# Antibody variants against a bacterial helix-turn-helix protein

A lone tyrosine, on a helix just before a glycine-containing turn, marks the binding site on this target, a bacterial helix-turn-helix domain-containing protein. Every structure and binding outcome here is computed, not measured.

Target: MTERKIALSIEEAADYTGIGRNTLRKLVEWRKLPVLKVGRKVLIKTDILEKFMEANEGRDLRDKGNVKAVTRNVAT

Starting antibody Fv: VH: QVQLVQSGAEVKKPGASVKVSCKASGYTFTSYLMHWVRQAPGQGLEWMGRIILDDGDTKYAPRLQDRVTMTRDTSTSTVYMELSSLRSEDTAVYYCARMAFFTEDYWGQGTTVTVSS VL: DVVMTQSPLSLPVTLGQPASISCKSSQSLSSGFSAFGLNWFQQRPGQSPRRLIYWVSRRASGVPDRFSGSGSGTDFTLKISRVEAEDVGVYYCMQNLKGLPTFGQGTRLEIK

The two are predicted to dock like this:
Amino acid sequence: MTERKIALSIEEAADYTGIGRNTLRKLVEWRKLPVLKVGRKVLIKTDILEKFMEANEGRDLRDKGNVKAVTRNVAT
Amino acid sequence: QVQLVQSGAEVKKPGASVKVSCKASGYTFTSYLMHWVRQAPGQGLEWMGRIILDDGDTKYAPRLQDRVTMTRDTSTSTVYMELSSLRSEDTAVYYCARMAFFTEDYWGQGTTVTVSS
Amino acid sequence: DVVMTQSPLSLPVTLGQPASISCKSSQSLSSGFSAFGLNWFQQRPGQSPRRLIYWVSRRASGVPDRFSGSGSGTDFTLKISRVEAEDVGVYYCMQNLKGLPTFGQGTRLEIK
Repeated sequence: MTERKIALSIEEAADYTGIGRNTLRKLVEWRKLPVLKVGRKVLIKTDILEKFMEANEGRDLRDKGNVKAVTRNVAT
Repeated sequence: QVQLVQSGAEVKKPGASVKVSCKASGYTFTSYLMHWVRQAPGQGLEWMGRIILDDGDTKYAPRLQDRVTMTRDTSTSTVYMELSSLRSEDTAVYYCARMAFFTEDYWGQGTTVTVSS
Repeated sequence: DVVMTQSPLSLPVTLGQPASISCKSSQSLSSGFSAFGLNWFQQRPGQSPRRLIYWVSRRASGVPDRFSGSGSGTDFTLKISRVEAEDVGVYYCMQNLKGLPTFGQGTRLEIK
């Protein structure tokens, strides 16, 4: 079965990942997490969140310079 | 290494309160949520609540909402769970957990709270 | 609250044989943007729980491929293709999609 993809609000992503919502907003502001915009809504794809957490395991997510950005159009 | 180390076992009388601590190390404390889960003897897991550690925002299970309080101290990387008006049914092992649903989860060793008359 | 109901509650299995655990939710878990699916946890005797499966079918890091998850809507299944001695323990499903997180009552897996 192919990989399942769902887009999450910031609040949903916080509960999904365990990352605080203010930290997620900063990561989006810093362009470390690519987003989808649907009107005023900001959405993050779940595969992007997964890759972000894997790439940044052990890193201080509040330290902008230390956080690895995740690129769009990730493989399946 | 990520570690969650909880405070020691407690014995309490009905009507008292208990405050369990969970000290985190090996990661950036304020970047994650902390969950609390309890397990009565011979029973399953019960989710109690979670706290967002950067601003202290909480959500609690409705059954416990009027008796449970979760707080944190960012300077010591410690989360606290306080349960008031204890009953014998609150006898359980209490766990703190950092659950990131697509990476490795981390659980404290558990804290046994015994409520007896 | 979403009620998660597991069956069987006790599952004796012969070593090397498959095992299957069912979890049913009182509300659908597979609709909308909030459809995070279902998680499975393992608790070995005397240990803290650990996650095996998230998002219905994705194995957590370090989990052997003999564990698999499937399902949709209200019906979910954890399968162990060949049970090993280290698999003894209690297995819990958990949802965090609808309202606050809730666990199933657990399934005790034993070697017979």

HC and LC mark the binder's heavy and light chains, each numbered sequentially. Every variant is made from, and compared with, the incumbent, the best design so far.

## Variant 1

Suppose someone swaps in valine in place of HC Phe102 and glutamine in place of LC Ser30. Is that an upgrade for binding?

Prediction: No, more of a wash. The smaller valine in CDR-H3 loses target Leu49 but still meets Glu50 and Met53, which apparently suffices here. Neither residue at LC 30 makes lasting contact. Both mutations are dropped.

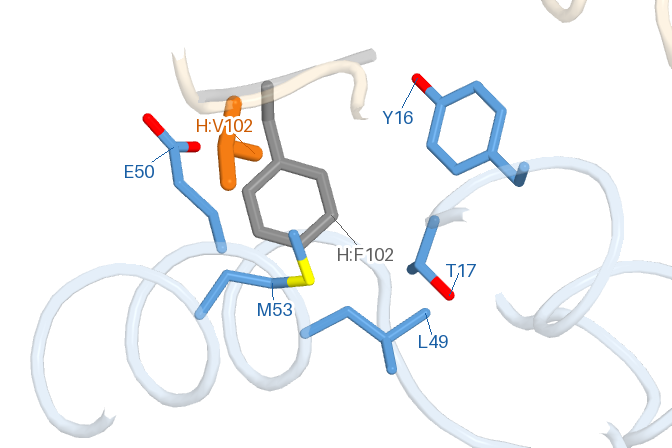
Valine (orange) in place of HC Phe102 (gray), near target Leu49, Glu50 and Met53 (blue). Only one of the repeated predictions is pictured each time, with dashes for its possible hydrogen bonds; only those that persist from model to model count as bonds in the text.

## Variant 2

What is the expected affinity change with methionine in place of HC Thr28 and asparagine in place of HC Asp54?

Prediction: A decrease. In the incumbent, HC Thr28 hydrogen-bonds to target Asp60, and HC Asp54 to target Thr23. Methionine lacks threonine's hydroxyl and asparagine removes a charge, but the variant cannot be placed reliably, leaving the cause uncertain.

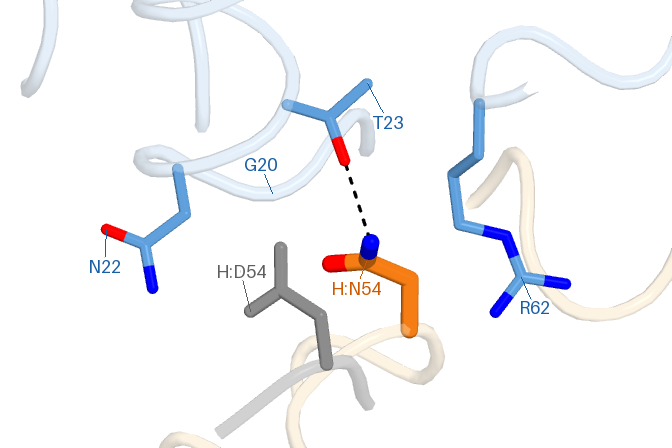
Asparagine in place of HC Asp54, near target Asn22 and Thr23.

## Variant 3

Do alanine in place of HC Leu33 and leucine in place of LC Ser30 reduce predicted affinity?

Prediction: Yes, they reduce it. HC Leu33 lies against target Ala14, Gly18 and Ile19, while LC Ser30 has no stable partner. Alanine may be too small to cover the turn, though no dependable pose confirms this.

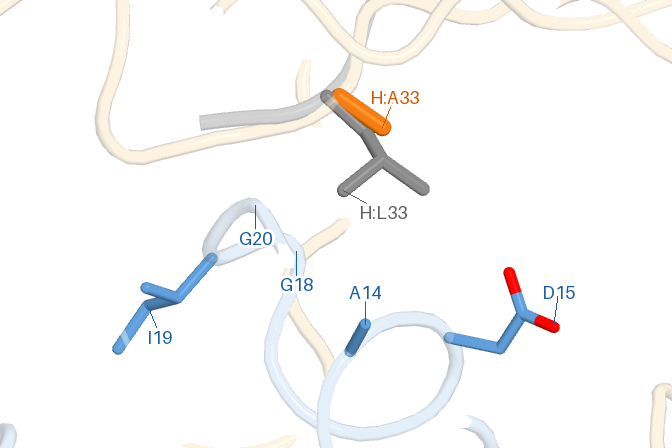
Alanine in place of HC Leu33, overlaid on the incumbent's pose near target Ala14, Gly18 and Ile19.

## Variant 4

Do threonine in place of HC Ser31 and glutamate in place of LC Ser31 make this a better binder?

Prediction: Yes, they do. HC Thr31 keeps the backbone bond to target Gly20 but leaves Leu61. LC Glu31 newly reaches target Arg4, despite like-charged Glu3 nearby. The pose shifts: HC Phe102 gains a backbone bond to target Gly58, and LC Arg58 loses its salt bridge to target Glu50. Neither mutation can take sole credit, and both enter the incumbent.

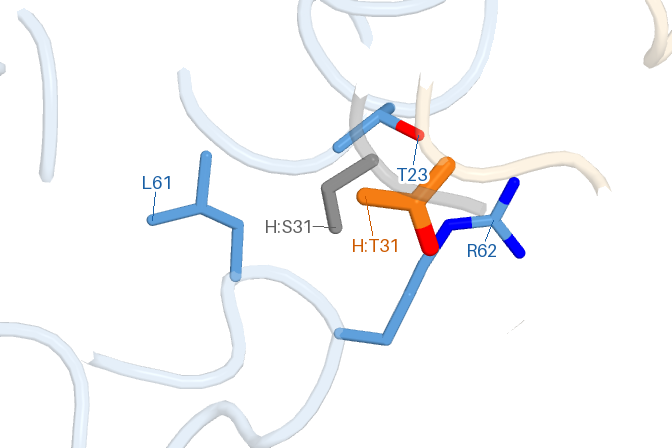
Threonine in place of HC Ser31, near target Thr23, Leu61 and Arg62.

## Variant 5

Is binding better with glutamine in place of HC Thr31 and arginine in place of LC Ser34, or not?

Prediction: It's worse. HC Thr31 bonds to the target's Gly20 backbone, and LC Ser34 grazes target Glu50. Longer side chains might crowd these spots, but the variant's pose is too uncertain to tell.

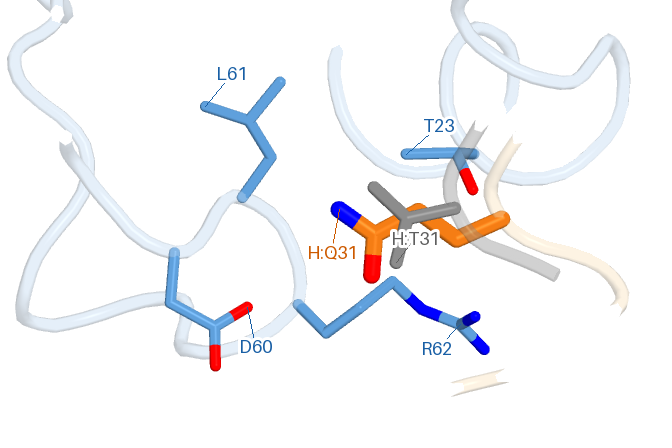
Glutamine in place of HC Thr31, near target Thr23, Leu61 and Arg62.

## Variant 6

Suppose someone puts phenylalanine in place of HC Asp54 and proline in place of LC Asn96. Is that a binding upgrade?

Prediction: No, a downgrade. The original residues hydrogen-bond to the target backbone at Asn22 and Tyr16, respectively. Neither new side chain can do so, which may be why no convincing pose emerges.

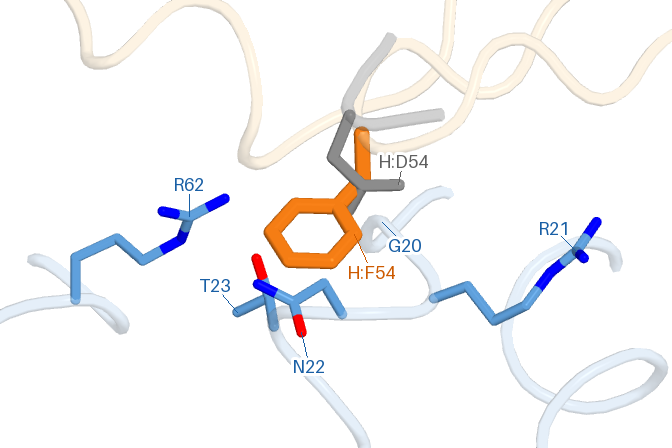
Phenylalanine in place of HC Asp54, overlaid on the incumbent's pose near target Asn22 and Thr23.

## Variant 7

What affinity change is expected with methionine in place of HC Phe102 and asparagine in place of LC Phe36?

Prediction: None to speak of. Methionine, also hydrophobic, preserves contact with target Met53 and the backbone bond to Gly58. Asparagine trades glancing contacts for a hydrogen bond to target Glu50. The incumbent stays.

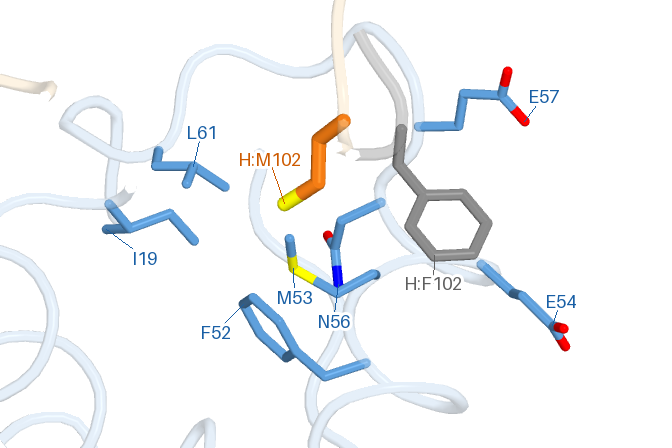
Methionine in place of HC Phe102, near target Met53, Asn56 and Leu61.

## Variant 8

Do leucine in place of HC Glu104 and glycine in place of LC Ala35 reduce modelled affinity?

Prediction: No, they raise it greatly. Neither position holds the target steadily, before or after, so direct contacts do not explain the gain. Removing a charge from CDR-H3 or freeing the CDR-L1 backbone may let the loops settle differently. Among other changes, HC Tyr32 gains target Leu61 and HC Met99 gains target Gly18. Both mutations carry forward.

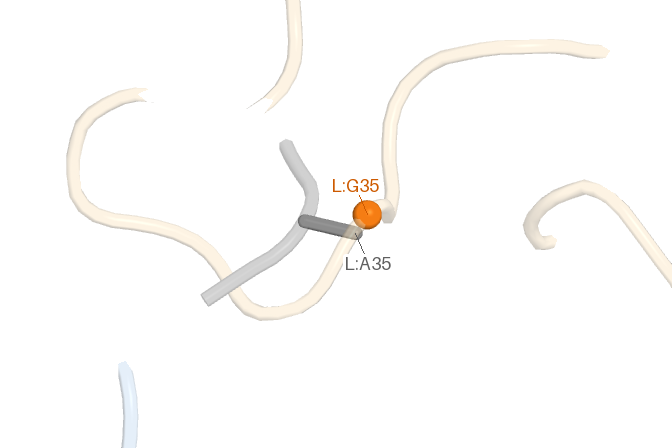
Glycine in place of LC Ala35, with no target residue close enough to draw.

## Variant 9

Do methionine in place of HC Phe102 and threonine in place of LC Phe36 make a better binder?

Prediction: No, a worse one. Methionine retains target Tyr16, Met53 and the backbone bond to Thr17. Threonine loses the ring's contact with target Glu50, and nearby LC Phe33 leaves target Tyr16 and Glu50. A loosened CDR-L1 is plausible, though neither mutation is tested alone.

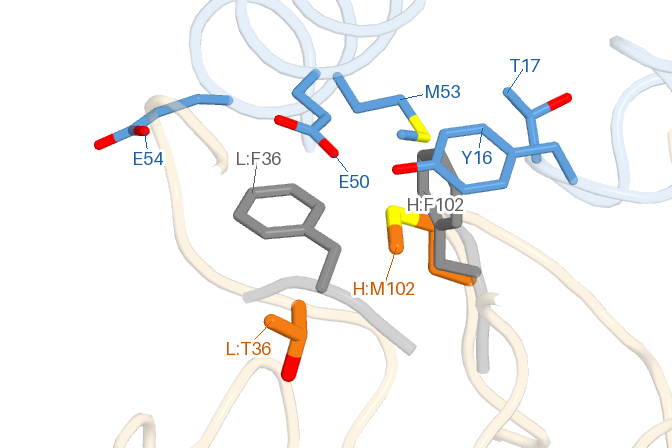
Methionine in place of HC Phe102 and threonine in place of LC Phe36, near target Tyr16, Glu50 and Met53.

## Variant 10

Is binding better with isoleucine in place of HC Phe101 and histidine in place of LC Glu31, or not?

Prediction: It's worse. HC Phe101 spans target Met53, Asn56 and Glu57. Isoleucine keeps the backbone bond to target Thr17 but covers only Met53, suggesting that the ring's breadth matters. Either residue at LC 31 merely brushes the target.

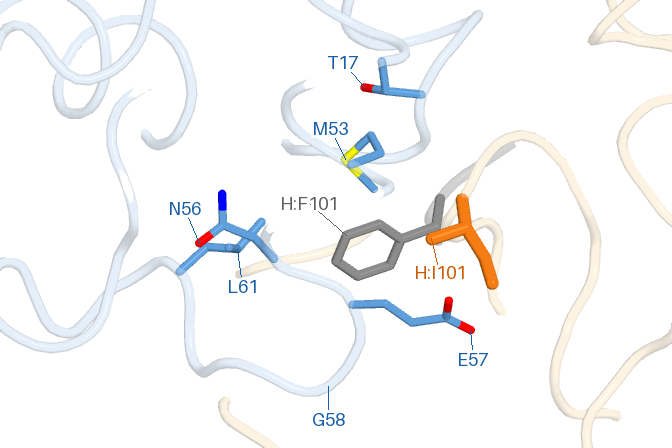
Isoleucine in place of HC Phe101, near target Met53, Asn56 and Glu57.

## Variant 11

Suppose someone puts proline in place of HC Leu53 and valine in place of LC Pro101. Is that an upgrade for binding?

Prediction: Yes, an upgrade. Neither position has a lasting target contact in either design, and HC Asp54 actually loses contacts with target Gly20 and Arg21, so contacts offer no explanation. Because proline restricts the backbone, loop shape may be responsible. This variant becomes the incumbent.

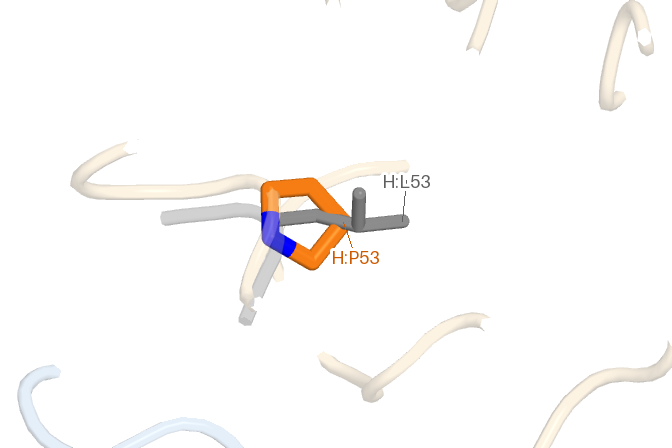
Proline in place of HC Leu53, with no target residue close enough to draw.

## Variant 12

What is the expected affinity change with tyrosine in place of both HC Arg50 and HC Met99?

Prediction: A decrease. HC Tyr50 turns a salt bridge to target Asp15 into a hydrogen bond. HC Tyr99 keeps target Gly18 and bonds to the Tyr16 backbone, while LC Asn96 loses its bond there. The added packing may not repay the lost charge pair.

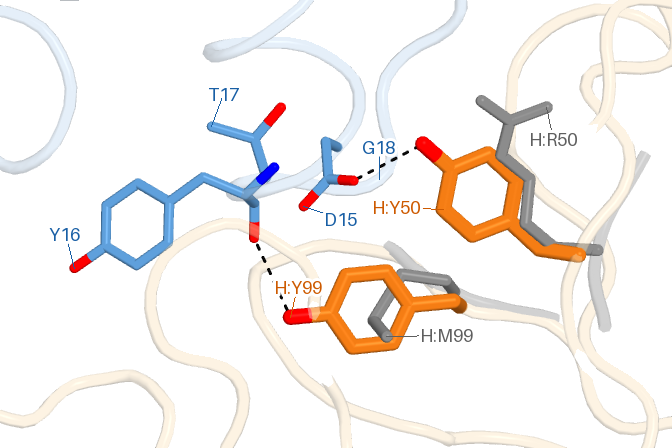
Tyrosines in place of HC Arg50 and HC Met99, near target Asp15, Tyr16 and Gly18.

## Variant 13

Do valine in place of HC Thr31 and glutamate in place of LC Phe33 reduce predicted affinity?

Prediction: Yes, they reduce it. Valine preserves threonine's contacts. LC Phe33, however, nestles among target Leu8, Tyr16, Thr46, Leu49 and Glu50, whereas glutamate only skims target Arg4. A charge suits this largely nonpolar patch poorly, making it the likelier cause.

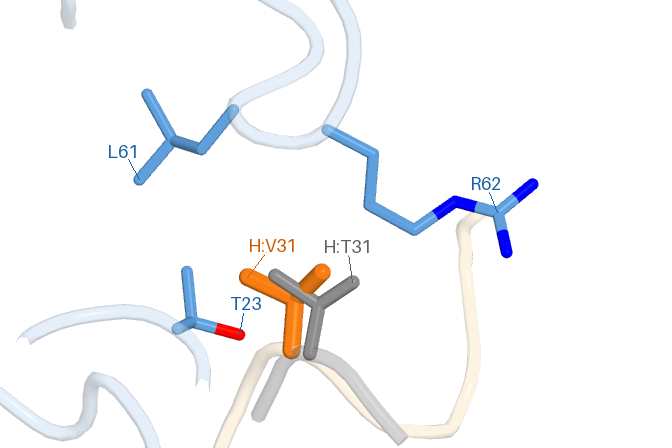
Valine in place of HC Thr31, near target Leu61 and Arg62.

## Variant 14

Do asparagine in place of HC Asp54 and histidine in place of LC Phe36 make this a better binder?

Prediction: No, a worse one. Asparagine still rests against target Asn22. Histidine hydrogen-bonds to target Glu50 and Glu54, which phenylalanine simply leans on. These contacts do not explain the decline, although every variant that replaces HC Asp54 fares worse, hinting that its charge helps beside target Arg21.

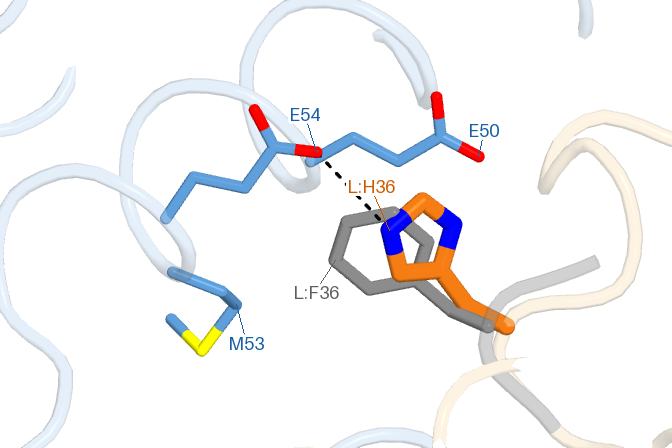
Histidine in place of LC Phe36, near target Glu50 and Glu54.

## Variant 15

Is binding better with histidine in place of HC Leu33 and methionine in place of LC Glu31, or not?

Prediction: Not better; about the same. Histidine keeps the backbone bond to target Gly18 and adds Ala14, while methionine reaches target Tyr16. HC Ile52 loses target Arg21, perhaps offsetting these gains. Neither mutation is kept.

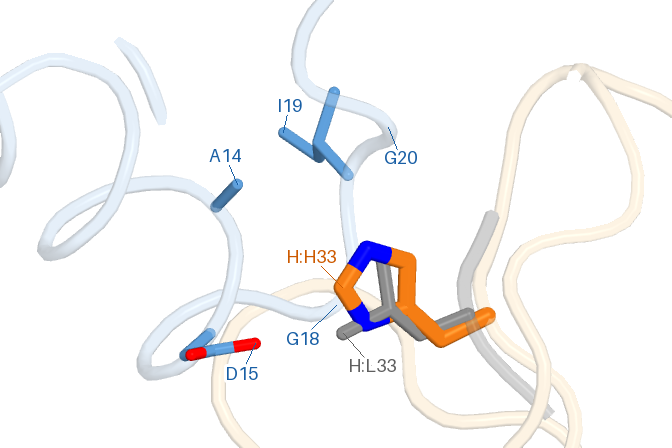
Histidine in place of HC Leu33, near target Ala14 and Gly18.

## Variant 16

Suppose someone puts arginine in place of HC Tyr32 and histidine in place of LC Ser34. Is that a binding upgrade?

Prediction: No, a large downgrade. HC Tyr32 covers hydrophobic target Ile19 and Leu61; arginine scarcely reaches them and brings positive charge near target Arg59. Histidine forfeits serine's hydrogen bonds to target Glu50. Both losses probably contribute.

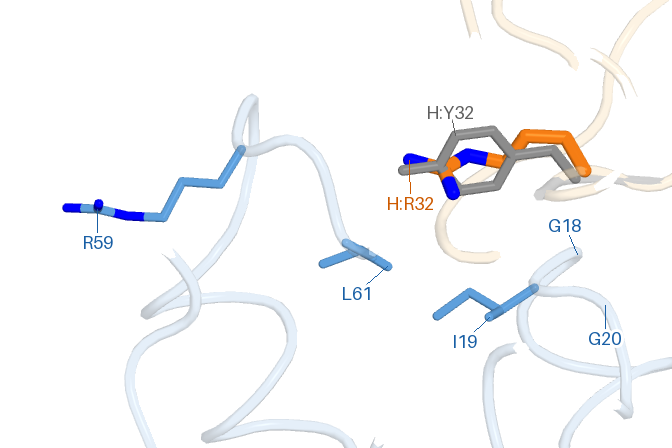
Arginine in place of HC Tyr32, near target Ile19, Arg59 and Leu61.

## What does this target want?

Variant 11 is the best overall, predicted to bind far better than the start. It carries HC Thr31, Pro53 and Leu104, with LC Glu31, Gly35 and Val101.

Final design: VH: QVQLVQSGAEVKKPGASVKVSCKASGYTFTTYLMHWVRQAPGQGLEWMGRIIPDDGDTKYAPRLQDRVTMTRDTSTSTVYMELSSLRSEDTAVYYCARMAFFTLDYWGQGTTVTVSS VL: DVVMTQSPLSLPVTLGQPASISCKSSQSLSEGFSGFGLNWFQQRPGQSPRRLIYWVSRRASGVPDRFSGSGSGTDFTLKISRVEAEDVGVYYCMQNLKGLVTFGQGTRLEIK

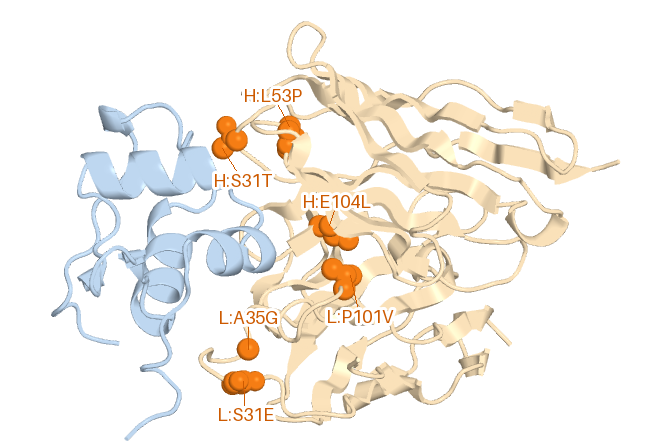
The final complex, with the target pale blue, the binder pale orange and side chains that differ from the start as orange spheres.

The predictions favor backbone hydrogen bonds along the target's turn: HC 31 to Gly20, HC 33 to Gly18, and HC 101 and 102 to Thr17. Around these they favor aromatic rings, with HC Tyr32 on target Ile19 and Leu61, HC Phe101 and Phe102 around target Met53, and LC Phe33 beside target Tyr16 and Leu49. HC 102 tolerates other hydrophobic residues in earlier designs, and HC 33 appears to accept leucine or histidine.

The favored design also pairs HC Arg50 and Lys59 with target Asp15, HC Asp55 and Asp57 with target Arg21, and small, polar LC Ser34 with target Glu50. Loop positions without direct contacts are worth varying too.

Because mutations come in pairs, individual blame is inferred. The predictions nonetheless disfavor charges in place of the rings at HC 32 and LC 33, bulk at LC 34, alanine at HC 33, and removal of HC Arg50 or Asp54, even when new hydrogen bonds appear.